Scientist: What is the target, and where does the antibody meet it?

Colleague: It is Fe2+ transport system protein A from Bacillota. The antibody Fv sits mainly on a set of strands and their neighbouring loops. All the structures and binding outcomes here are computational estimates, and none has been measured.

Scientist: The target sequence is: MKDKYISLNNLPIGKKARVKLLTSEGTTRRRMLDLGLISDTVIEALQKSPSGDPVAYYIRGAVIALRSEEAAKILVEAL

The starting Fv, numbered sequentially along each chain, is: VH: QVQLVQSGAEVKKPGASVKVSCKAFGYTFTDYVMHWVRQAPGQGLEWVGWIIPELKITNYAQKFQGRVTMTRDTSISTAYMELSRLRSDDTAVYYCARQDPVTGSLDIWGQGTMVTVSS VL: DIQMTQSPSSVSASVGDRVTIACRASESIGDALNWYQQRPGKAPQLLIYAASSLQSGVPSRFSGSGSGTDFTLTINSLQPEDFATYYCQQLLELPLTFGGGTKLEIK

Predicted starting complex, target first:
């Protein structure tokens, strides 16, 4: 883990990244894995809500909204 | 049992607006992203955009930016698409379609709403 | 944007025939490909997702294959209800894009 990973919530709108690590635990981790947030999955940041949070992401063909606190638990490598 | 029911056909003049409704039955409306797709007579399918009903988050295809507005009323499980400044080439059947959150596929479609724009 | 090209644009076949429809993506989409059936005057219906997975309720005579850029839909032993237009659709990235369709007509 010496290369630059960022939290998904810091991925700029319109940019893509590859999932590297989930730091979530328990039921939250299970839900993220069920959404297809497994290692090397590509995610795109699509659109902020009007208030700036949550943000819509494109994950394995599905549009999914994540709050900043949820997205912060997903480490990604910007593409 | 699960279905999407759309409003009836509309005839409009160029420059007018149209608002199409899509009512969801048999599932929790706010759990699923709704897409809109149109089909001009004798033509293929064209994606218009999507709305996340729970959060009012929307995204539109570039060619519709500034002319389309997607909204919803969660109390009646209904999505809306409004298209303004209509042109004759907006004549199409407009479909709402539900996104499966696991696969991303459009698994349930409305019956379609024909919008005819004629001078 | 990712362009989807279908071939042929139309095909005539008889009940009981086997038909293969091709779809090509302008760049690799992995297995992020769906197939839809649209009967005349009706909305599209999902047949196949993830290139090869049958949607619930779809008859086993339908199958999908391919990955990357080249995909096929195969219909074994055509039935009268299978005469329709078929669309492929990529979902690797937005905007969602569809193939131009393949109209399957009775011979």
């Amino acid at each position: 883990m010496k290369d630059k990973y960022i939290s998904l919530n810091n991925l700029p709108i319109g940019k893509k990244a590859r999932v590297k690590l989930l730091t979530s635990e328990g039921t939250t981790r299970r839900r993220m894995l069920d959404l297809g947030l497994i290692s090397d999955t590509v995610i795109e940041a699509l659109q902020k809500s009007p208030s700036g949070d949550p943000v819509a992401y494109y994950i394995r063909g599905a549009v999914i909204a994540l709050r900043s606190e949820e997205a912060a638990k997903i480490l990604v490598e910007a593409l | 049992q699960v279905q999407l029911v759309q409003s009836g056909a509309e005839v409009k003049k160029p420059g007018a607006s149209v608002k199409v409704s899509c009512k969801a039955f048999g599932y929790t409306f706010t759990d699923y992203v709704m897409h809109w797709v149109r089909q001009a007579p004798g033509q293929g399918l064209e994606w218009v955009g999507w709305i996340i009903p729970e959060l009012k988050i929307t995204n539109y295809a570039q060619k519709f930016q500034g002319r389309v507005t997607m909204t919803r009323d969660t109390s009646i499980s209904t999505a809306y698409m409004e298209l303004s400044r209509l042109r004759s080439d907006d004549t199409a059947v407009y479909y709402c379609a539900r996104q499966d959150p696991v696969t991303g596929s459009l698994d349930i479609w409305g019956q379609g709403t024909m919008v005819t724009v004629s001078s | 944007d990712i362009q989807m090209t279908q071939s042929p644009s139309s095909v005539s076949a008889s009940v009981g025939d086997r038909v293969t429809i091709a779809c090509r993506a302008s760049e690799s989409i992995g297995d992020a490909l769906n197939w839809y059936q649209q009967r005349p005057g009706k909305a599209p219906q999902l047949l196949i997702y993830a290139a090869s997975s049958l949607q619930s309720g779809v008859p086993s005579r339908f199958s999908g294959s391919g990955s990357g850029t080249d995909f096929t839909l195969t219909i074994n032993s055509l039935q009268p209800e299978d005469f329709a237009t078929y669309y492929c659709q990529q979902l690797l990235e937005l905007p969602l894009t569809f193939g131009g369709g393949t109209k399957l007509e009775i011979k």

How do they fit together?

Colleague: Heavy V33, W50, I52 and Q99 gather around target V63, and heavy L55 and I57 rest on an adjoining patch. Light L91 and L94 engage target Y58, while light E93 forms a salt bridge with target K16.

Scientist: What does heavy I52F, in CDR-H2, do?

Colleague: It is expected to reduce affinity sharply. Isoleucine rests against target V63, whereas phenylalanine leaves the complex without a reliable predicted arrangement. The rigid ring is probably too large for this spot.

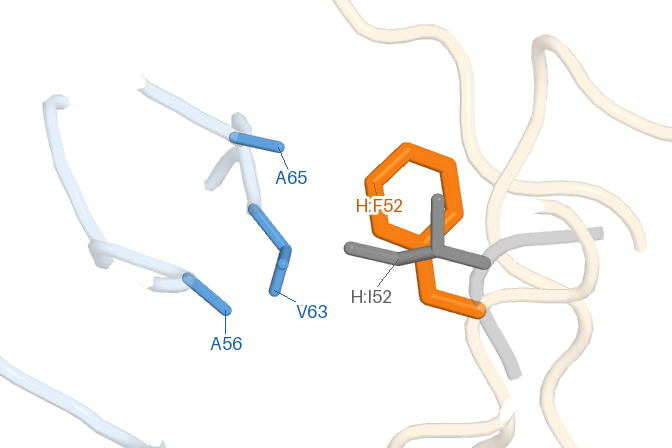
Heavy I52F, with the old side chain gray, the new one orange, and target A56, V63 and A65 blue. Here and below, any dashes link polar atoms that lie close in one sampled model; the text follows the consensus of the predictions, so the two can differ.

Scientist: And heavy V33W, in CDR-H1?

Colleague: That design ranks far worse than the start. This valine also touches target V63, and with tryptophan the antibody cannot be placed confidently. Two valines meeting closely may leave no room for a double ring.

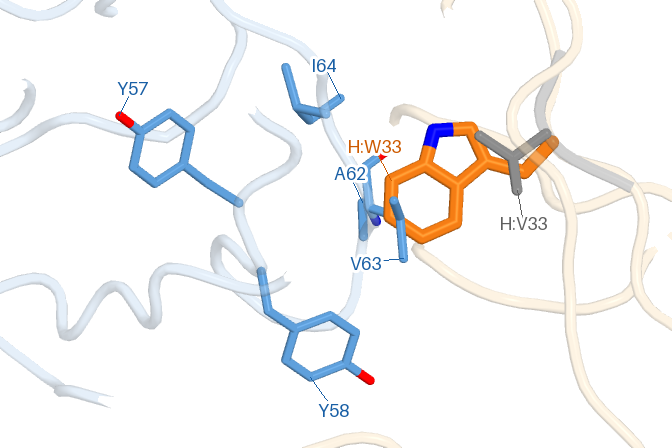
Heavy V33W laid onto the earlier design's pose, with target Y57, Y58, A62, V63 and I64.

Scientist: How does heavy I57S, in CDR-H2, fare?

Colleague: The modelled interaction gets much weaker. Isoleucine lies against target Q47 and S49, and the serine design has no dependable pose. Even polar residues offer carbon atoms to pack against, and serine likely covers too little of that surface.

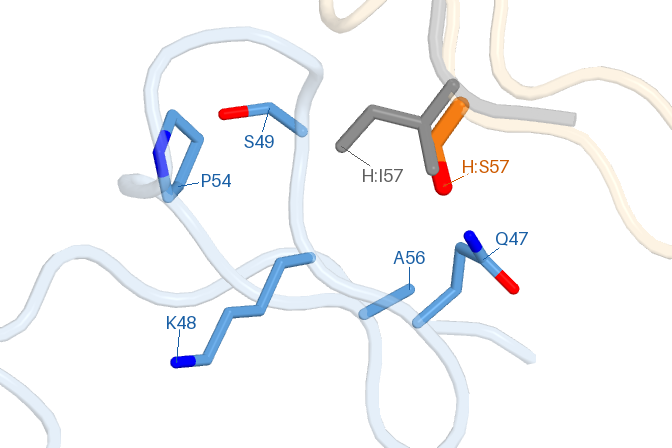
Heavy I57S laid onto the earlier design's pose, with target Q47, K48, S49, P54 and A56.

Scientist: What about light D31N, in CDR-L1?

Colleague: It ranks about the same, so the start remains our reference, the best design so far. Neither residue keeps a consistent contact with the target, which may be why removing the charge matters little.

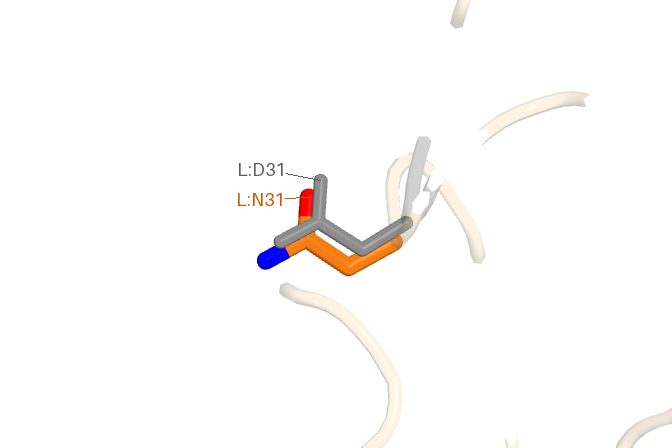
Light D31N, with no target residue near enough to draw.

Scientist: And light L96Y, in CDR-L3?

Colleague: It is expected to be a much weaker binder. Leucine only grazes target Y58, yet with tyrosine the binding arrangement becomes uncertain. A light contact need not mean spare room, and the larger, more polar side chain may crowd its neighbours.

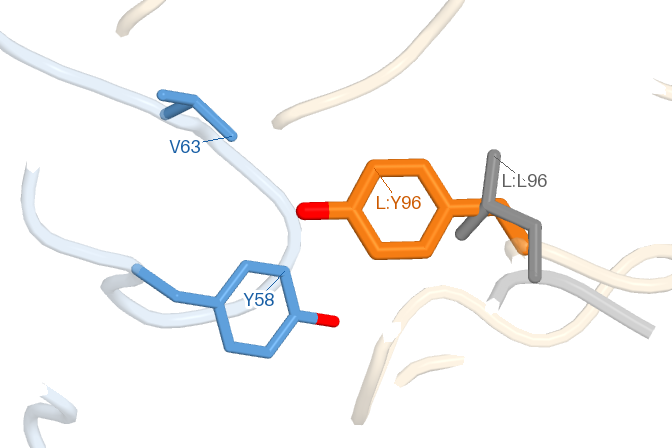
Light L96Y, with target Y58 and V63.

Scientist: What happens with heavy K56D, in CDR-H2?

Colleague: This swap is expected to enhance affinity, and the design becomes the reference. Lysine has no lasting target contact, and aspartate just brushes target P50. That hardly explains the gain, though reversing the charge could improve the electrostatics or the loop's shape.

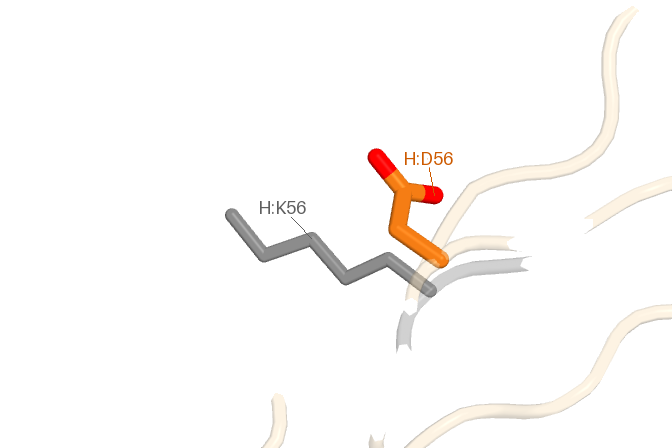
Heavy K56D, with no target residue within drawing range.

Scientist: On that background, what does heavy G104W in CDR-H3 do?

Colleague: It is far inferior by the score. Glycine lightly touches target G61 and A62, while the tryptophan design yields no trustworthy pose. Having no side chain probably lets glycine sit where a bulky ring cannot.

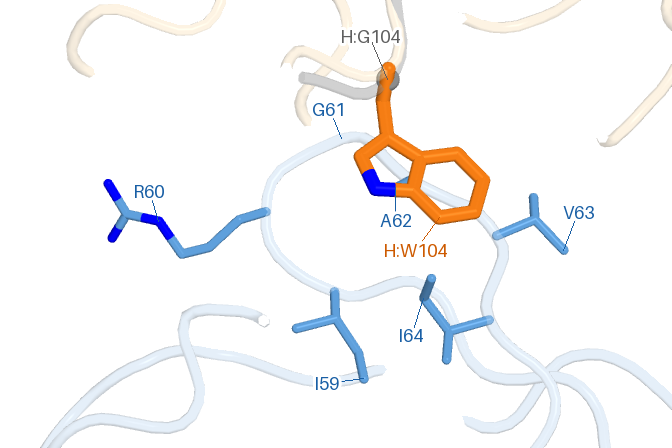
Heavy G104W laid onto the earlier design's pose, with target residues I59 through I64.

Scientist: How about heavy I57N?

Colleague: It ranks far worse. In the reference, isoleucine lies along target Q47, K48 and S49, but asparagine gives no convincing complex. Asparagine is closer to isoleucine in size than serine is, so the two results suggest that nonpolar character matters here.

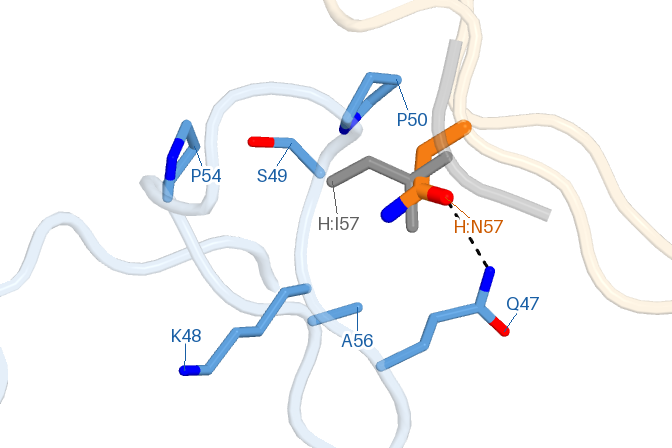
Heavy I57N, with target Q47, K48, S49, P50, P54 and A56.

Scientist: And next door, heavy T58Y?

Colleague: The modelled interaction gets stronger, and this swap joins heavy K56D in the reference. Both threonine and tyrosine only skim target Q47, so the contacts leave the improvement unexplained.

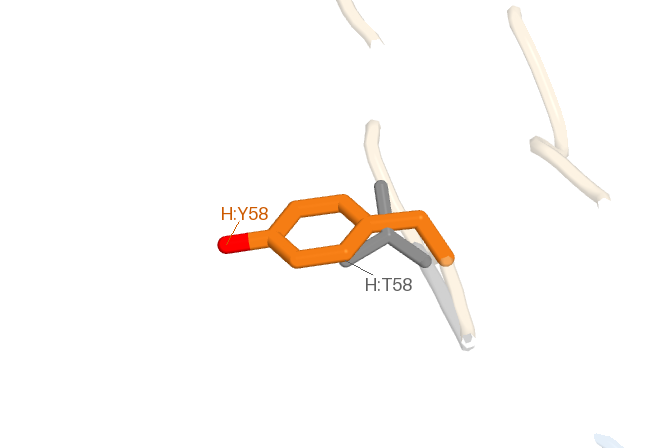
Heavy T58Y, with no target residue close enough to show.

Scientist: What does light L91S, in CDR-L3, do?

Colleague: It is expected to reduce affinity. The hydrogen bond to target Y58 survives, since it comes from the antibody's backbone, but leucine's packing against target G61 disappears. A glycine exposes a flat piece of backbone that serine is probably too short to cover.

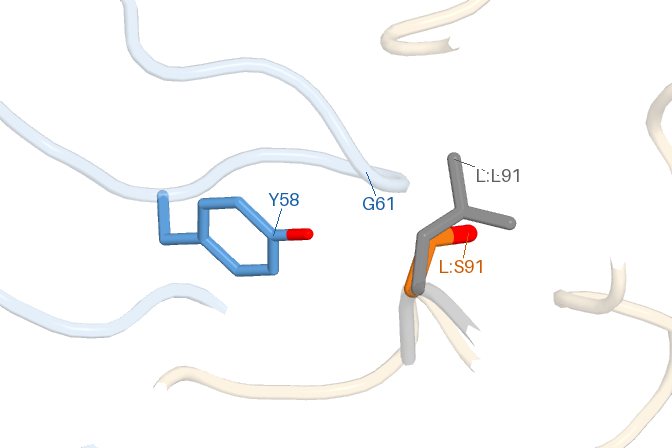
Light L91S, with target Y58 and G61.

Scientist: How does heavy L55Y, in CDR-H2, compare?

Colleague: It is superior by the score and becomes the reference. Leucine contacts target P54, while tyrosine keeps that contact and also reaches target A65. Aromatic rings often pack well against proline. Heavy I57 also gains contacts with target K48, P54 and A56, so the benefit may come partly from the loop settling more closely.

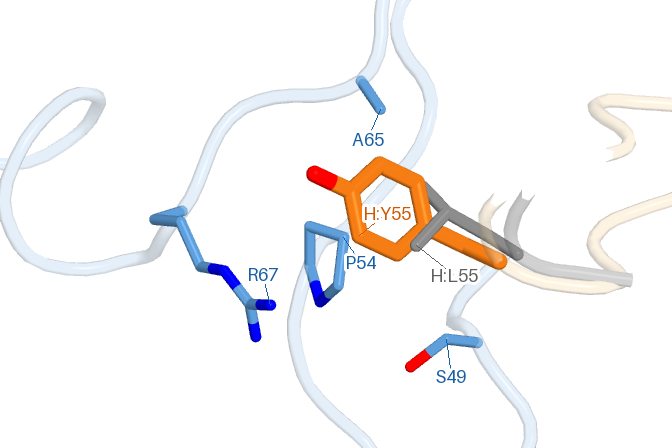
Heavy L55Y, with target S49, P54, A65 and R67.

Scientist: And light L91V?

Colleague: That design ranks worse. Valine retains both the backbone hydrogen bond to target Y58 and the contact with target G61, so no lost partner accounts for it. Taken with serine, it hints that leucine's longer reach gives a better fit.

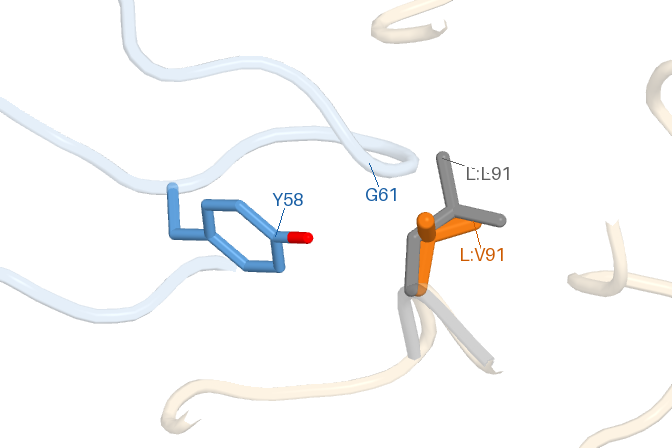
Light L91V, with target Y58 and G61.

Scientist: What about heavy G104Y?

Colleague: The modelled interaction gets much weaker. Where glycine grazes target G61 and A62, tyrosine presses against both and against target R60. The added contact presumably costs more in crowding or loop strain than it returns.

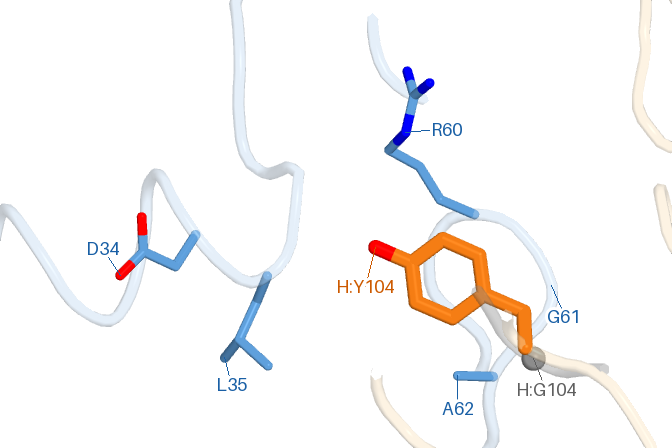
Heavy G104Y, with target D34, L35, R60, G61 and A62.

Scientist: And heavy G104I?

Colleague: It is expected to be a weaker binder. Isoleucine likewise replaces glycine's light touch with packing against target R60, G61 and A62. The penalty is smaller than with either aromatic residue, which fits the idea of limited space.

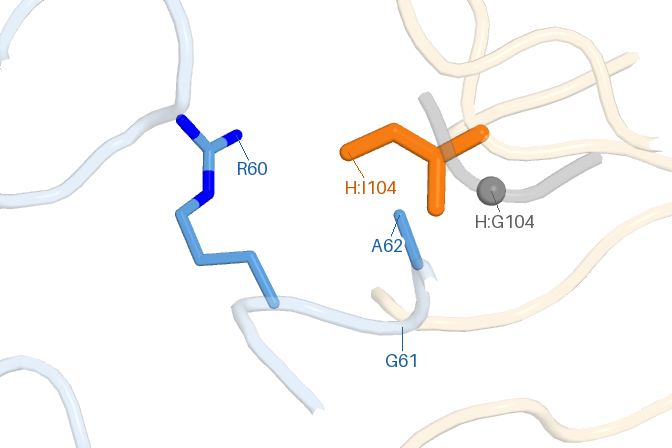
Heavy G104I, with target R60, G61 and A62.

Scientist: How does heavy V33M fare?

Colleague: It is far inferior by the score. Valine's contact with target V63 gives way to a complex with no reliable pose. Methionine is nonpolar too, but like tryptophan it extends farther, so a compact shape seems important.

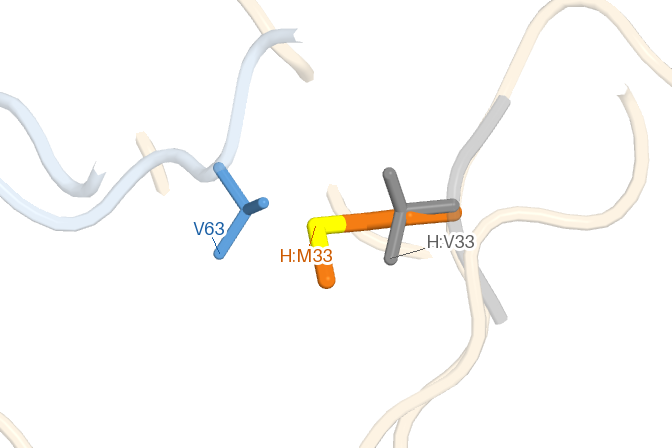
Heavy V33M, with target V63.

Scientist: Which design is best overall?

Colleague: The one carrying heavy K56D + T58Y + L55Y, with the light chain unchanged. It ranks far better than the start, and its interface is predicted with confidence.

Its sequence is: VH: QVQLVQSGAEVKKPGASVKVSCKAFGYTFTDYVMHWVRQAPGQGLEWVGWIIPEYDIYNYAQKFQGRVTMTRDTSISTAYMELSRLRSDDTAVYYCARQDPVTGSLDIWGQGTMVTVSS VL: DIQMTQSPSSVSASVGDRVTIACRASESIGDALNWYQQRPGKAPQLLIYAASSLQSGVPSRFSGSGSGTDFTLTINSLQPEDFATYYCQQLLELPLTFGGGTKLEIK

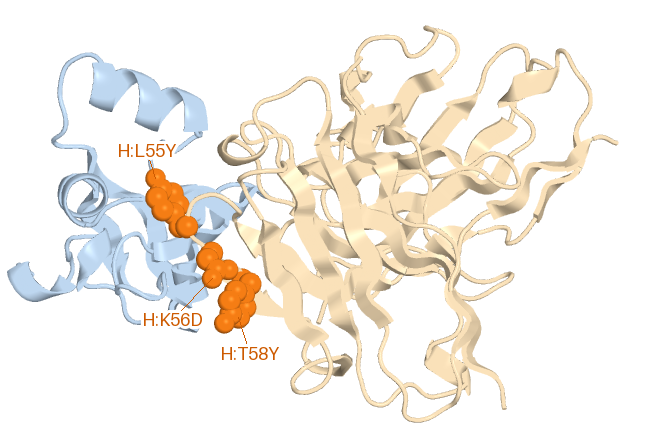
The whole final complex, with the target pale blue, the binder pale orange, and heavy Y55, D56 and Y58 as orange spheres.

Scientist: So what does this target want from a binder?

Colleague: The predictions favor a close nonpolar fit around target V63, supplied by compact heavy V33 and I52 and by heavy W50, which also covers target L46 and A56. Heavy Q99 adds a hydrogen bond to the backbone of target V63. Alongside, they favor nonpolar heavy I57 against target Q47 through S49, and aromatic heavy Y55 over target P54 and A65. Heavy D56 and Y58 are preferred too, for less clear reasons.

On the light chain, L91 covers target G61 and bonds through its backbone to target Y58. Light L94 rests on target L46 and Y58, and acidic light E93 pairs with target K16, although no swap tests these two, or heavy W50 and Q99.

The predictions argue against larger residues at heavy V33, heavy I52 and light L96, small polar ones at heavy I57, and shorter ones at light L91. They also favor leaving heavy G104 as glycine, even though a bulky replacement can touch more of the target.